How does a nanobody grip a surface that is greasy in one place and charged in the next? This site, on a cupin domain-containing protein from Bacteroidota, sets hydrophobic strands beside an acidic loop and a short, charged helical turn. A binder must cover the nonpolar surface without stranding polar groups away from water.

Target: MTRFALLTATLAVGVGLPSFAQTIPTASPVAKTTPAPGVVFPKGDRAPAQNFTGEVYVYLLVKDDPAFNCVSGNVTFAPGARSNWHTHAAGQILMVTEGLGYYQEKGQPIRLLRKGDVVKALPGVEHWHGASPKQGMTHISLNVNTEKGIVTWGRPVTDQEYNSYK

Starting nanobody: QVQLVESGGGSVQPGESLRLSCQASGRIPRLYTMAWYRQAPGKQRELVARIASDGSPVYGDSAWGRFTISRDNTRNTVYLQMTSLNVEDTAVYYCNGRRWAEGYPLDLENYWGRGTQVTVSS

Co-folded model of the target and the binder:
């Protein structure tokens, strides 16, 4: 007998979790659950170099999960590192958790990314992302509707393109 | 290269059963999951059931209580046993297989069969 053991986290959630927040007295101790500054998820292993320039690390957070139909990872770029140009058939969401990054869609100027920024790369839009020249960047990636495919890789981002930020 | 070939589709009356098969062939990569999707006319493709290489299944809403997915890893074959069929089950049923891509750990490759038609009508 095979069982998928993930059961419903009870809908204590639906009304429960916020309800608990509504009844909390003054100042709960939260010290042990507070993450260290700048460290949210593990850095993981060096990504294979064929689709990246410089050092890039990936830690898988959510495998392609039938219930959620997504893949998510923690991606860390060393200073100067970046992806190749690429597209996502079902789009991609990036959530920057640390550092200073670059994001560029084809035909658009480089956009600066800071901790707390969220990027929605729409389906089929060619783009790249990475760290700034002097400061690394870490983001969570989220790809949904994974049956449509996740990524199609293009060419490396040239130094000229990378250095075009004003 | 992975090829997925579905069989077992056909026309049945409401209340009857069908068993679909899908065999993976060619140069067989490790497929960490296999699945059945379906697409009815005018509707979006939807997950029917998915099964990991260890045999753990997950069912979509459409399969609730009536369908069973199973997998034979030695034959690289996935099955969908469908019982108590009704007219809303009329669709093209597609086999899907997935493996992790080698070039980026957050990427996967999808393989799709051509589909097999299931028609439920009185």

All structures and binding outcomes here come from computation, and none is measured. Residues are numbered sequentially along each chain, without an antibody numbering scheme. Every swap is in the binder, and each variant is compared with the reference, the best design so far.

## Position 58

What does V58A do in CDR2?

Prediction: Computed binding goes up, and this variant becomes the reference. Alanine rests against target Pro66 just as valine does. The contacts don't explain the gain, though a smaller side chain may let the loop sit more comfortably.

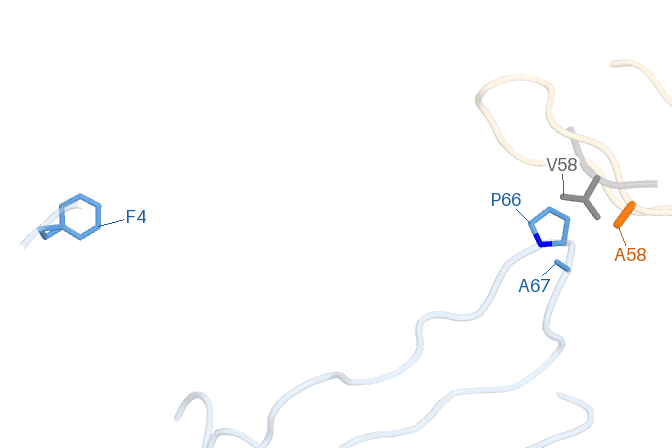
V58A near target Pro66 and Ala67, with the old side chain gray, the new one orange and target residues blue. These views use one predicted model apiece and draw its polar contacts as dashes; the description keeps to bonds found in a majority of the models.

## Positions 56 and 108

What about S56R/L108I, in CDR2 and CDR3?

Prediction: The pair is expected to enhance affinity, and both swaps stay. Serine grazes target Pro66, while arginine also brings a positive charge toward Asp65. Isoleucine keeps leucine's packing on target Thr146 and Ile150 but leaves Asp64. Either swap could be responsible.

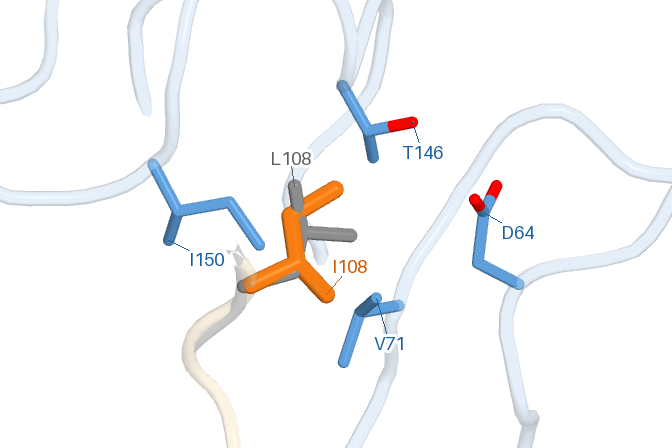
L108I with target Asp64, Val71, Thr146 and Ile150.

## Position 107

How does D107Y fare in CDR3?

Prediction: It underperforms badly in silico. The original aspartate lies against target Val151, but with tyrosine the binder cannot be placed reliably. The ring may be too bulky here.

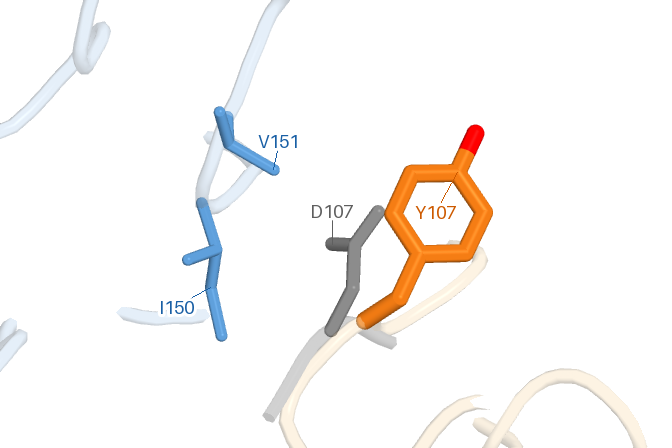
D107Y laid onto the reference pose, near target Ile150 and Val151.

## Position 32

What follows from Y32K in CDR1?

Prediction: This variant is predicted to bind more tightly and becomes the reference. Tyrosine packs and hydrogen-bonds with target Asp64, whereas lysine only brushes it. However, binder Thr33 gains a backbone hydrogen bond to Asp64, and binder Ile108 reaches target Val71. Binder Arg98 loses its salt bridge to target Glu147. A positive charge near the acidic loop plausibly helps.

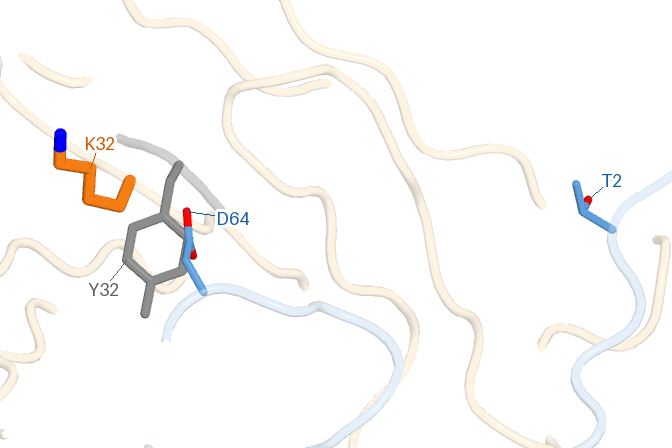
Y32K beside target Asp64.

## Position 33

Next door, what does T33S change?

Prediction: Computed binding goes down. Threonine hydrogen-bonds to target Asp64 through both backbone and side chain, while serine hardly meets it despite keeping the hydroxyl. Threonine's methyl group may hold the bonding geometry in place.

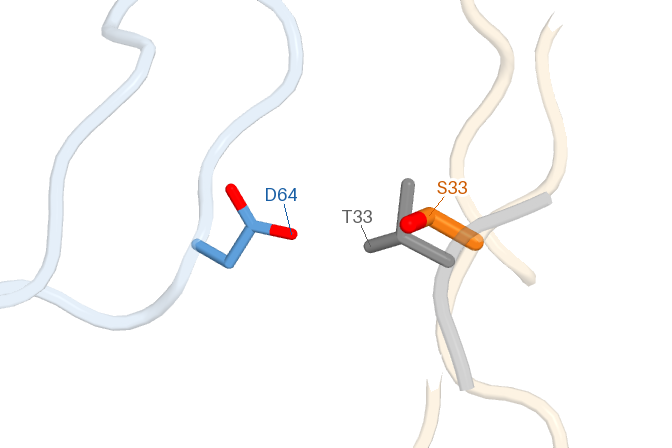
T33S beside target Asp64.

## Position 56

How does R56K compare in CDR2?

Prediction: It is predicted to bind far more weakly. In the current reference, arginine forms a salt bridge with target Asp65 and packs on Pro66. Lysine merely skims the proline, and binder Thr33 loses its backbone bond to target Asp64. Charge alone seems insufficient without arginine's reach and flat guanidinium group.

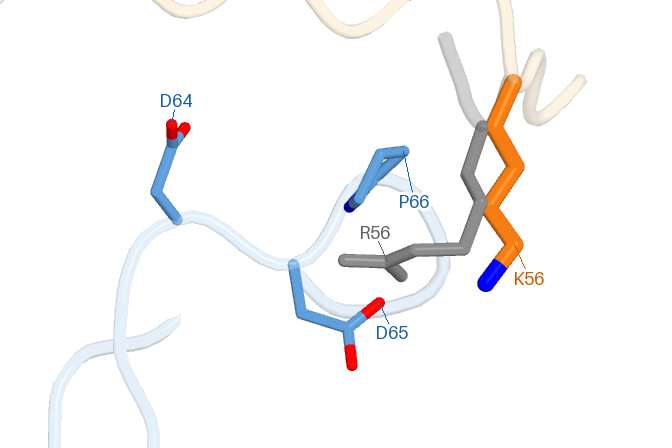
R56K with target Asp64, Asp65 and Pro66.

## Position 57

What is the effect of P57T, also in CDR2?

Prediction: Computed binding is about the same, so the reference stands. Both residues make only glancing contact with target Pro66, suggesting that little depends on the proline ring here.

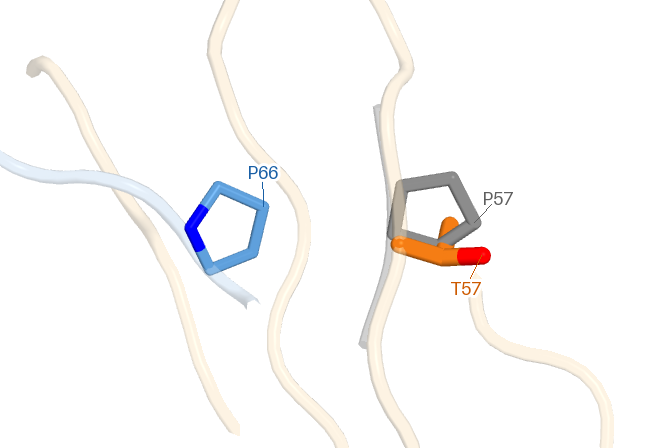
P57T near target Pro66.

## Histidine at 104

What happens with Y104H in CDR3?

Prediction: The swap is expected to reduce affinity sharply. Tyrosine nestles against target Phe52 and Trp153, but histidine keeps only a faint touch on the tryptophan. Its smaller, more polar ring probably covers this aromatic patch poorly.

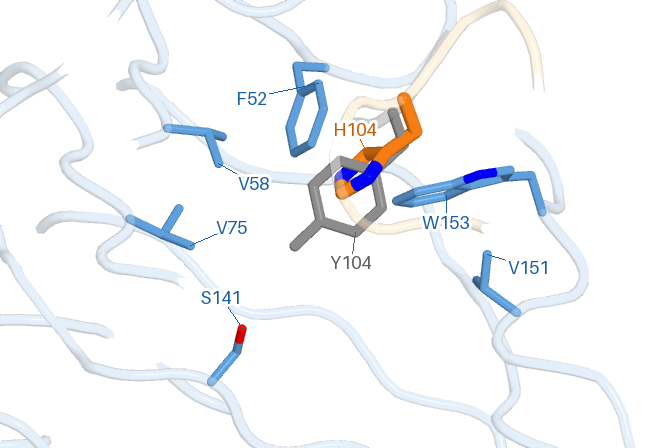
Y104H amid target Phe52, Val58, Val75 and Trp153.

## Asparagine at 32

Where does K32N leave the design?

Prediction: Computed binding falls steeply. Lysine and asparagine both sit at the fringe of target Asp64, so contacts don't explain the drop. Since lysine outperforms both neutral residues tried here, electrostatic attraction is a reasonable guess.

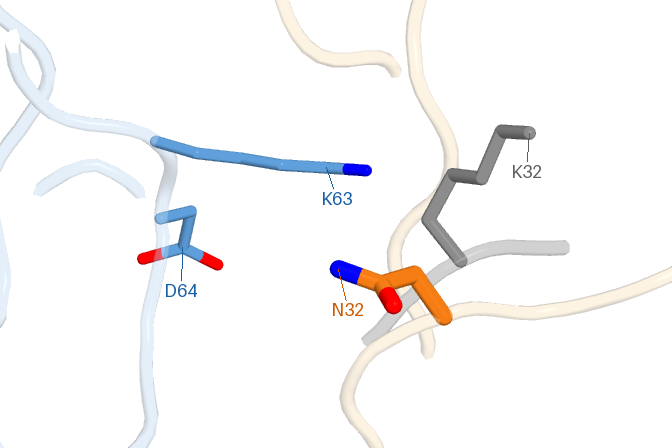
K32N near target Lys63 and Asp64.

## Positions 58, 103 and 108

What comes of A58R/G103T/I108Y, across CDR2 and CDR3?

Prediction: The trio underperforms in silico. Arginine extends alanine's contact from target Pro66 to Ala67, and threonine packs on target Gln50, which glycine only grazes. Tyrosine bonds to the backbone of target Asp64 and retains Val71 and Ile150, but gives up isoleucine's contact with Thr146. New contacts need not mean a better fit, and no single swap can be blamed.

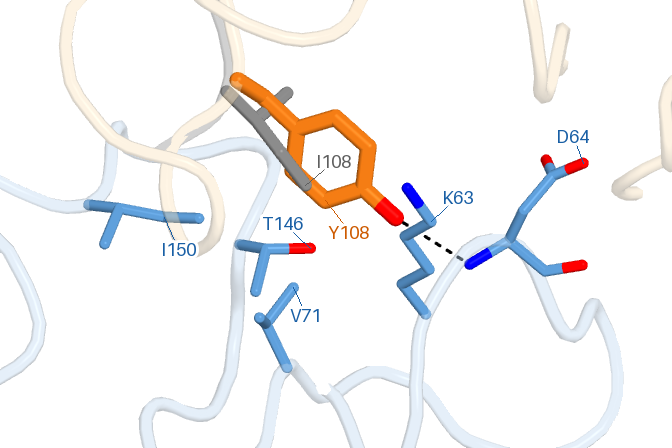
I108Y with target Asp64, Val71, Thr146 and Ile150.

## Lysine at 104

How does CDR3 respond to Y104K?

Prediction: Much weaker binding is expected. No dependable pose emerges once tyrosine is gone from target Phe52 and Trp153. A flexible, charged chain is probably a poor partner for those rings.

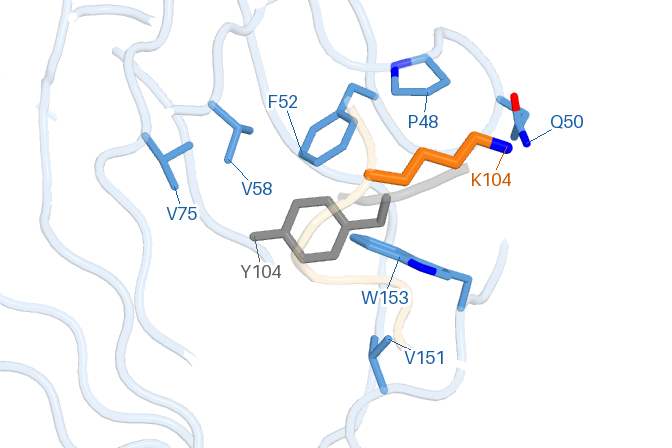
Y104K near target Phe52, Val58 and Trp153.

## Position 106

What does L106F do in the same loop?

Prediction: Computed binding goes down a long way. Leucine lies across target Val58, Leu60, Val71 and Gly73, while phenylalanine ends up against His88 and Trp153. Binder Thr33 also loses its hydrogen bonds to target Asp64. The ring apparently fits leucine's spot poorly and disturbs the wider interface.

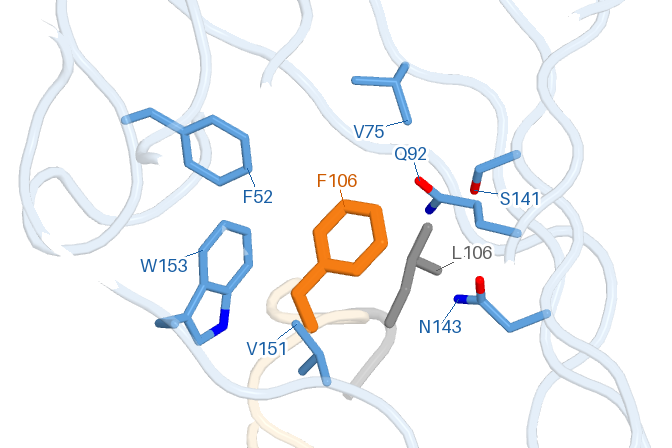
L106F among target Phe52, Val75, Val151 and Trp153.

## Positions 102 and 107

How does E102S/D107E fare in CDR3?

Prediction: This variant is predicted to bind much more weakly, and its pose is uncertain. In the reference, binder Glu102 has no lasting target contact, while Asp107 packs on target Val151 and makes a backbone hydrogen bond with Lys63. Together with D107Y, this suggests that position 107 needs a short side chain, although E102S may contribute.

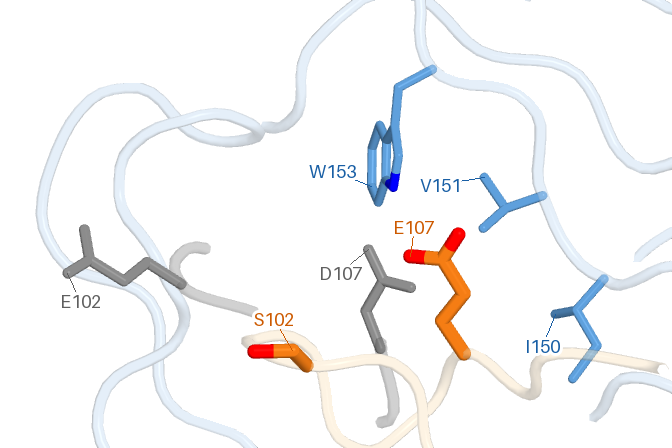
D107E and E102S with target Ile150, Val151 and Trp153.

## Positions 50 and 100

What about R50Y/W100T, in CDR2 and CDR3?

Prediction: A large loss of affinity is expected. Arginine packs on target Pro66 and Asn69 and pairs with Glu147, while tyrosine meets only Pro66 and Ala67. Threonine loses tryptophan's contact with target Lys63. The binder shifts, breaking its Thr33 bonds to target Asp64 and bringing its Lys32 near the like-charged target Lys63. Either swap could drive the move.

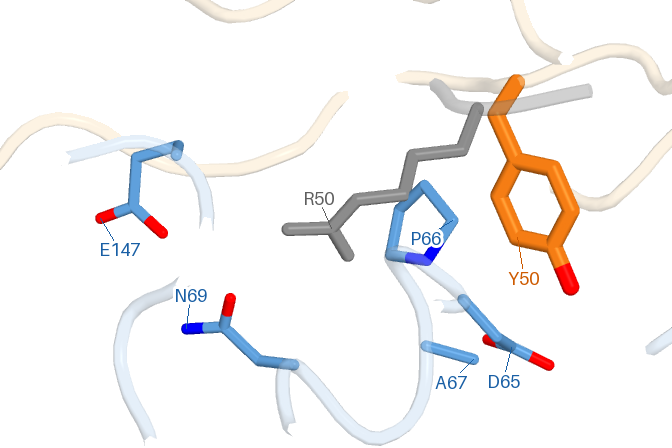
R50Y with target Pro66, Ala67, Asn69 and Glu147.

## Positions 29, 57 and 100

What results from P29F/P57T/W100F, one swap in each CDR?

Prediction: It outperforms the reference in silico, and all three swaps carry forward. Position 29 stays clear of the target, and position 57 still just skims target Pro66. Phe100 keeps tryptophan's packing on target Lys63 and adds Asp64, which binder Lys32 now packs against too. The smaller ring is a plausible contributor, but it is never tested alone.

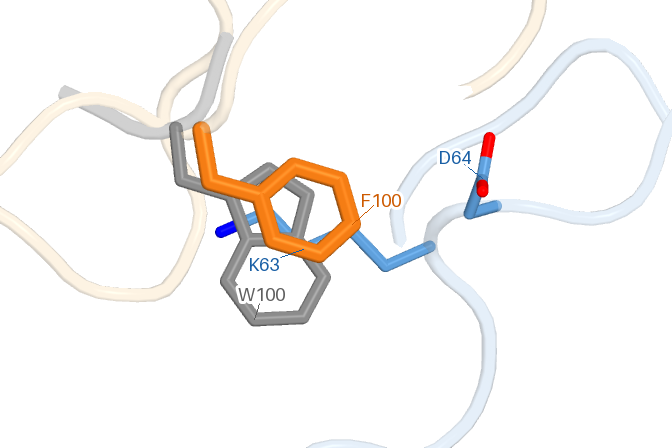
W100F beside target Lys63 and Asp64.

## Positions 50 and 103

How does R50S/G103T compare, in CDR2 and CDR3?

Prediction: Computed binding drops. Serine trades arginine's packing on target Pro66 and Asn69 for a hydrogen bond to the Pro66 backbone. Threonine again presses on target Gln50. Lost packing or lost glycine flexibility could each explain the result.

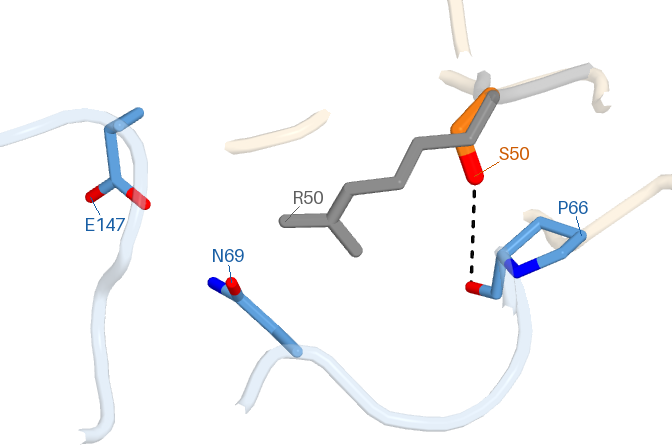
R50S with target Pro66, Asn69 and Glu147.

## Leucine at 104

What does Y104L do in CDR3?

Prediction: It is expected to reduce affinity greatly. Leucine settles on target Pro48 instead of Phe52 and Trp153, and backbone bonds from binder Thr33 and Pro105 to the target disappear. Given the histidine and lysine results, this position appears to need a large aromatic ring.

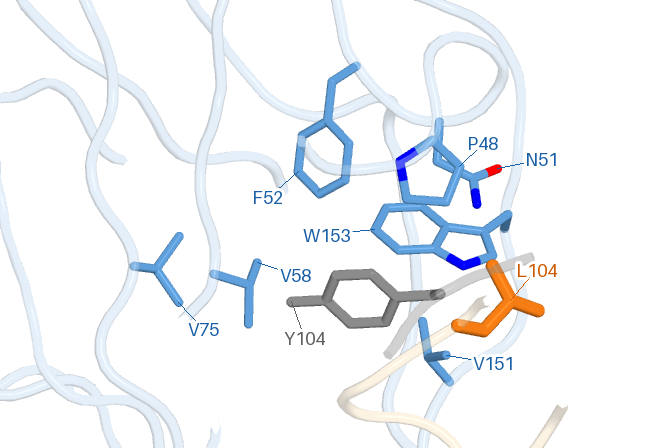
Y104L near target Pro48, Phe52 and Trp153.

## What this target wants

The best design carries P29F/Y32K/S56R/P57T/V58A/W100F/L108I. It is predicted to bind far more tightly than the start, with a confidently modelled interface.

Final nanobody: QVQLVESGGGSVQPGESLRLSCQASGRIFRLKTMAWYRQAPGKQRELVARIASDGRTAYGDSAWGRFTISRDNTRNTVYLQMTSLNVEDTAVYYCNGRRFAEGYPLDIENYWGRGTQVTVSS

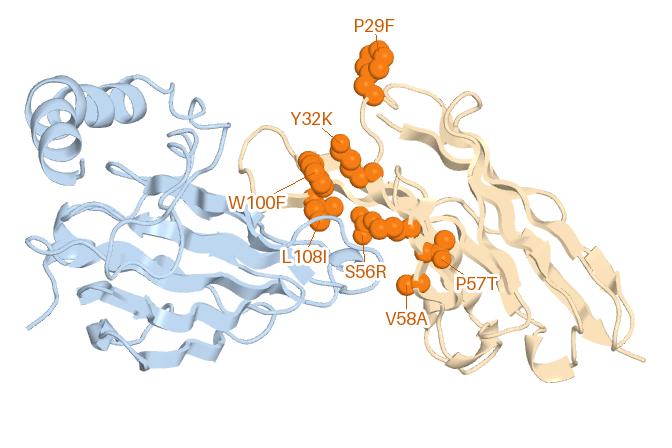
The final complex, target pale blue and binder pale orange, with side chains that differ from the start as orange spheres.

On the hydrophobic strands and their rim, the predictions favor a closely fitted CDR3: Tyr104 against target Phe52 and Trp153, Leu106 over target Val58, Val71 and Gly73, and a short Asp107 by target Val151. Binder Phe100 and Ile108 suit the neighboring surface, though both arrive alongside other swaps.

At the acidic loop, they favor a positive Lys32 and a hydrogen-bonding Thr33 facing target Asp64, Arg56 paired with target Asp65, and a small Ala58 on target Pro66. Binder Arg50 and Gly103 look worth keeping, on evidence from combined swaps only. Binder Tyr37, Arg98, Asn110 and Trp112 meet target Thr146 or Glu147 but remain untested.

The predictions argue against smaller or nonaromatic residues at binder position 104, added bulk at 106 or 107, and a neutral residue at 32. Even conservative swaps can be costly, as serine at 33 and lysine at 56 suggest.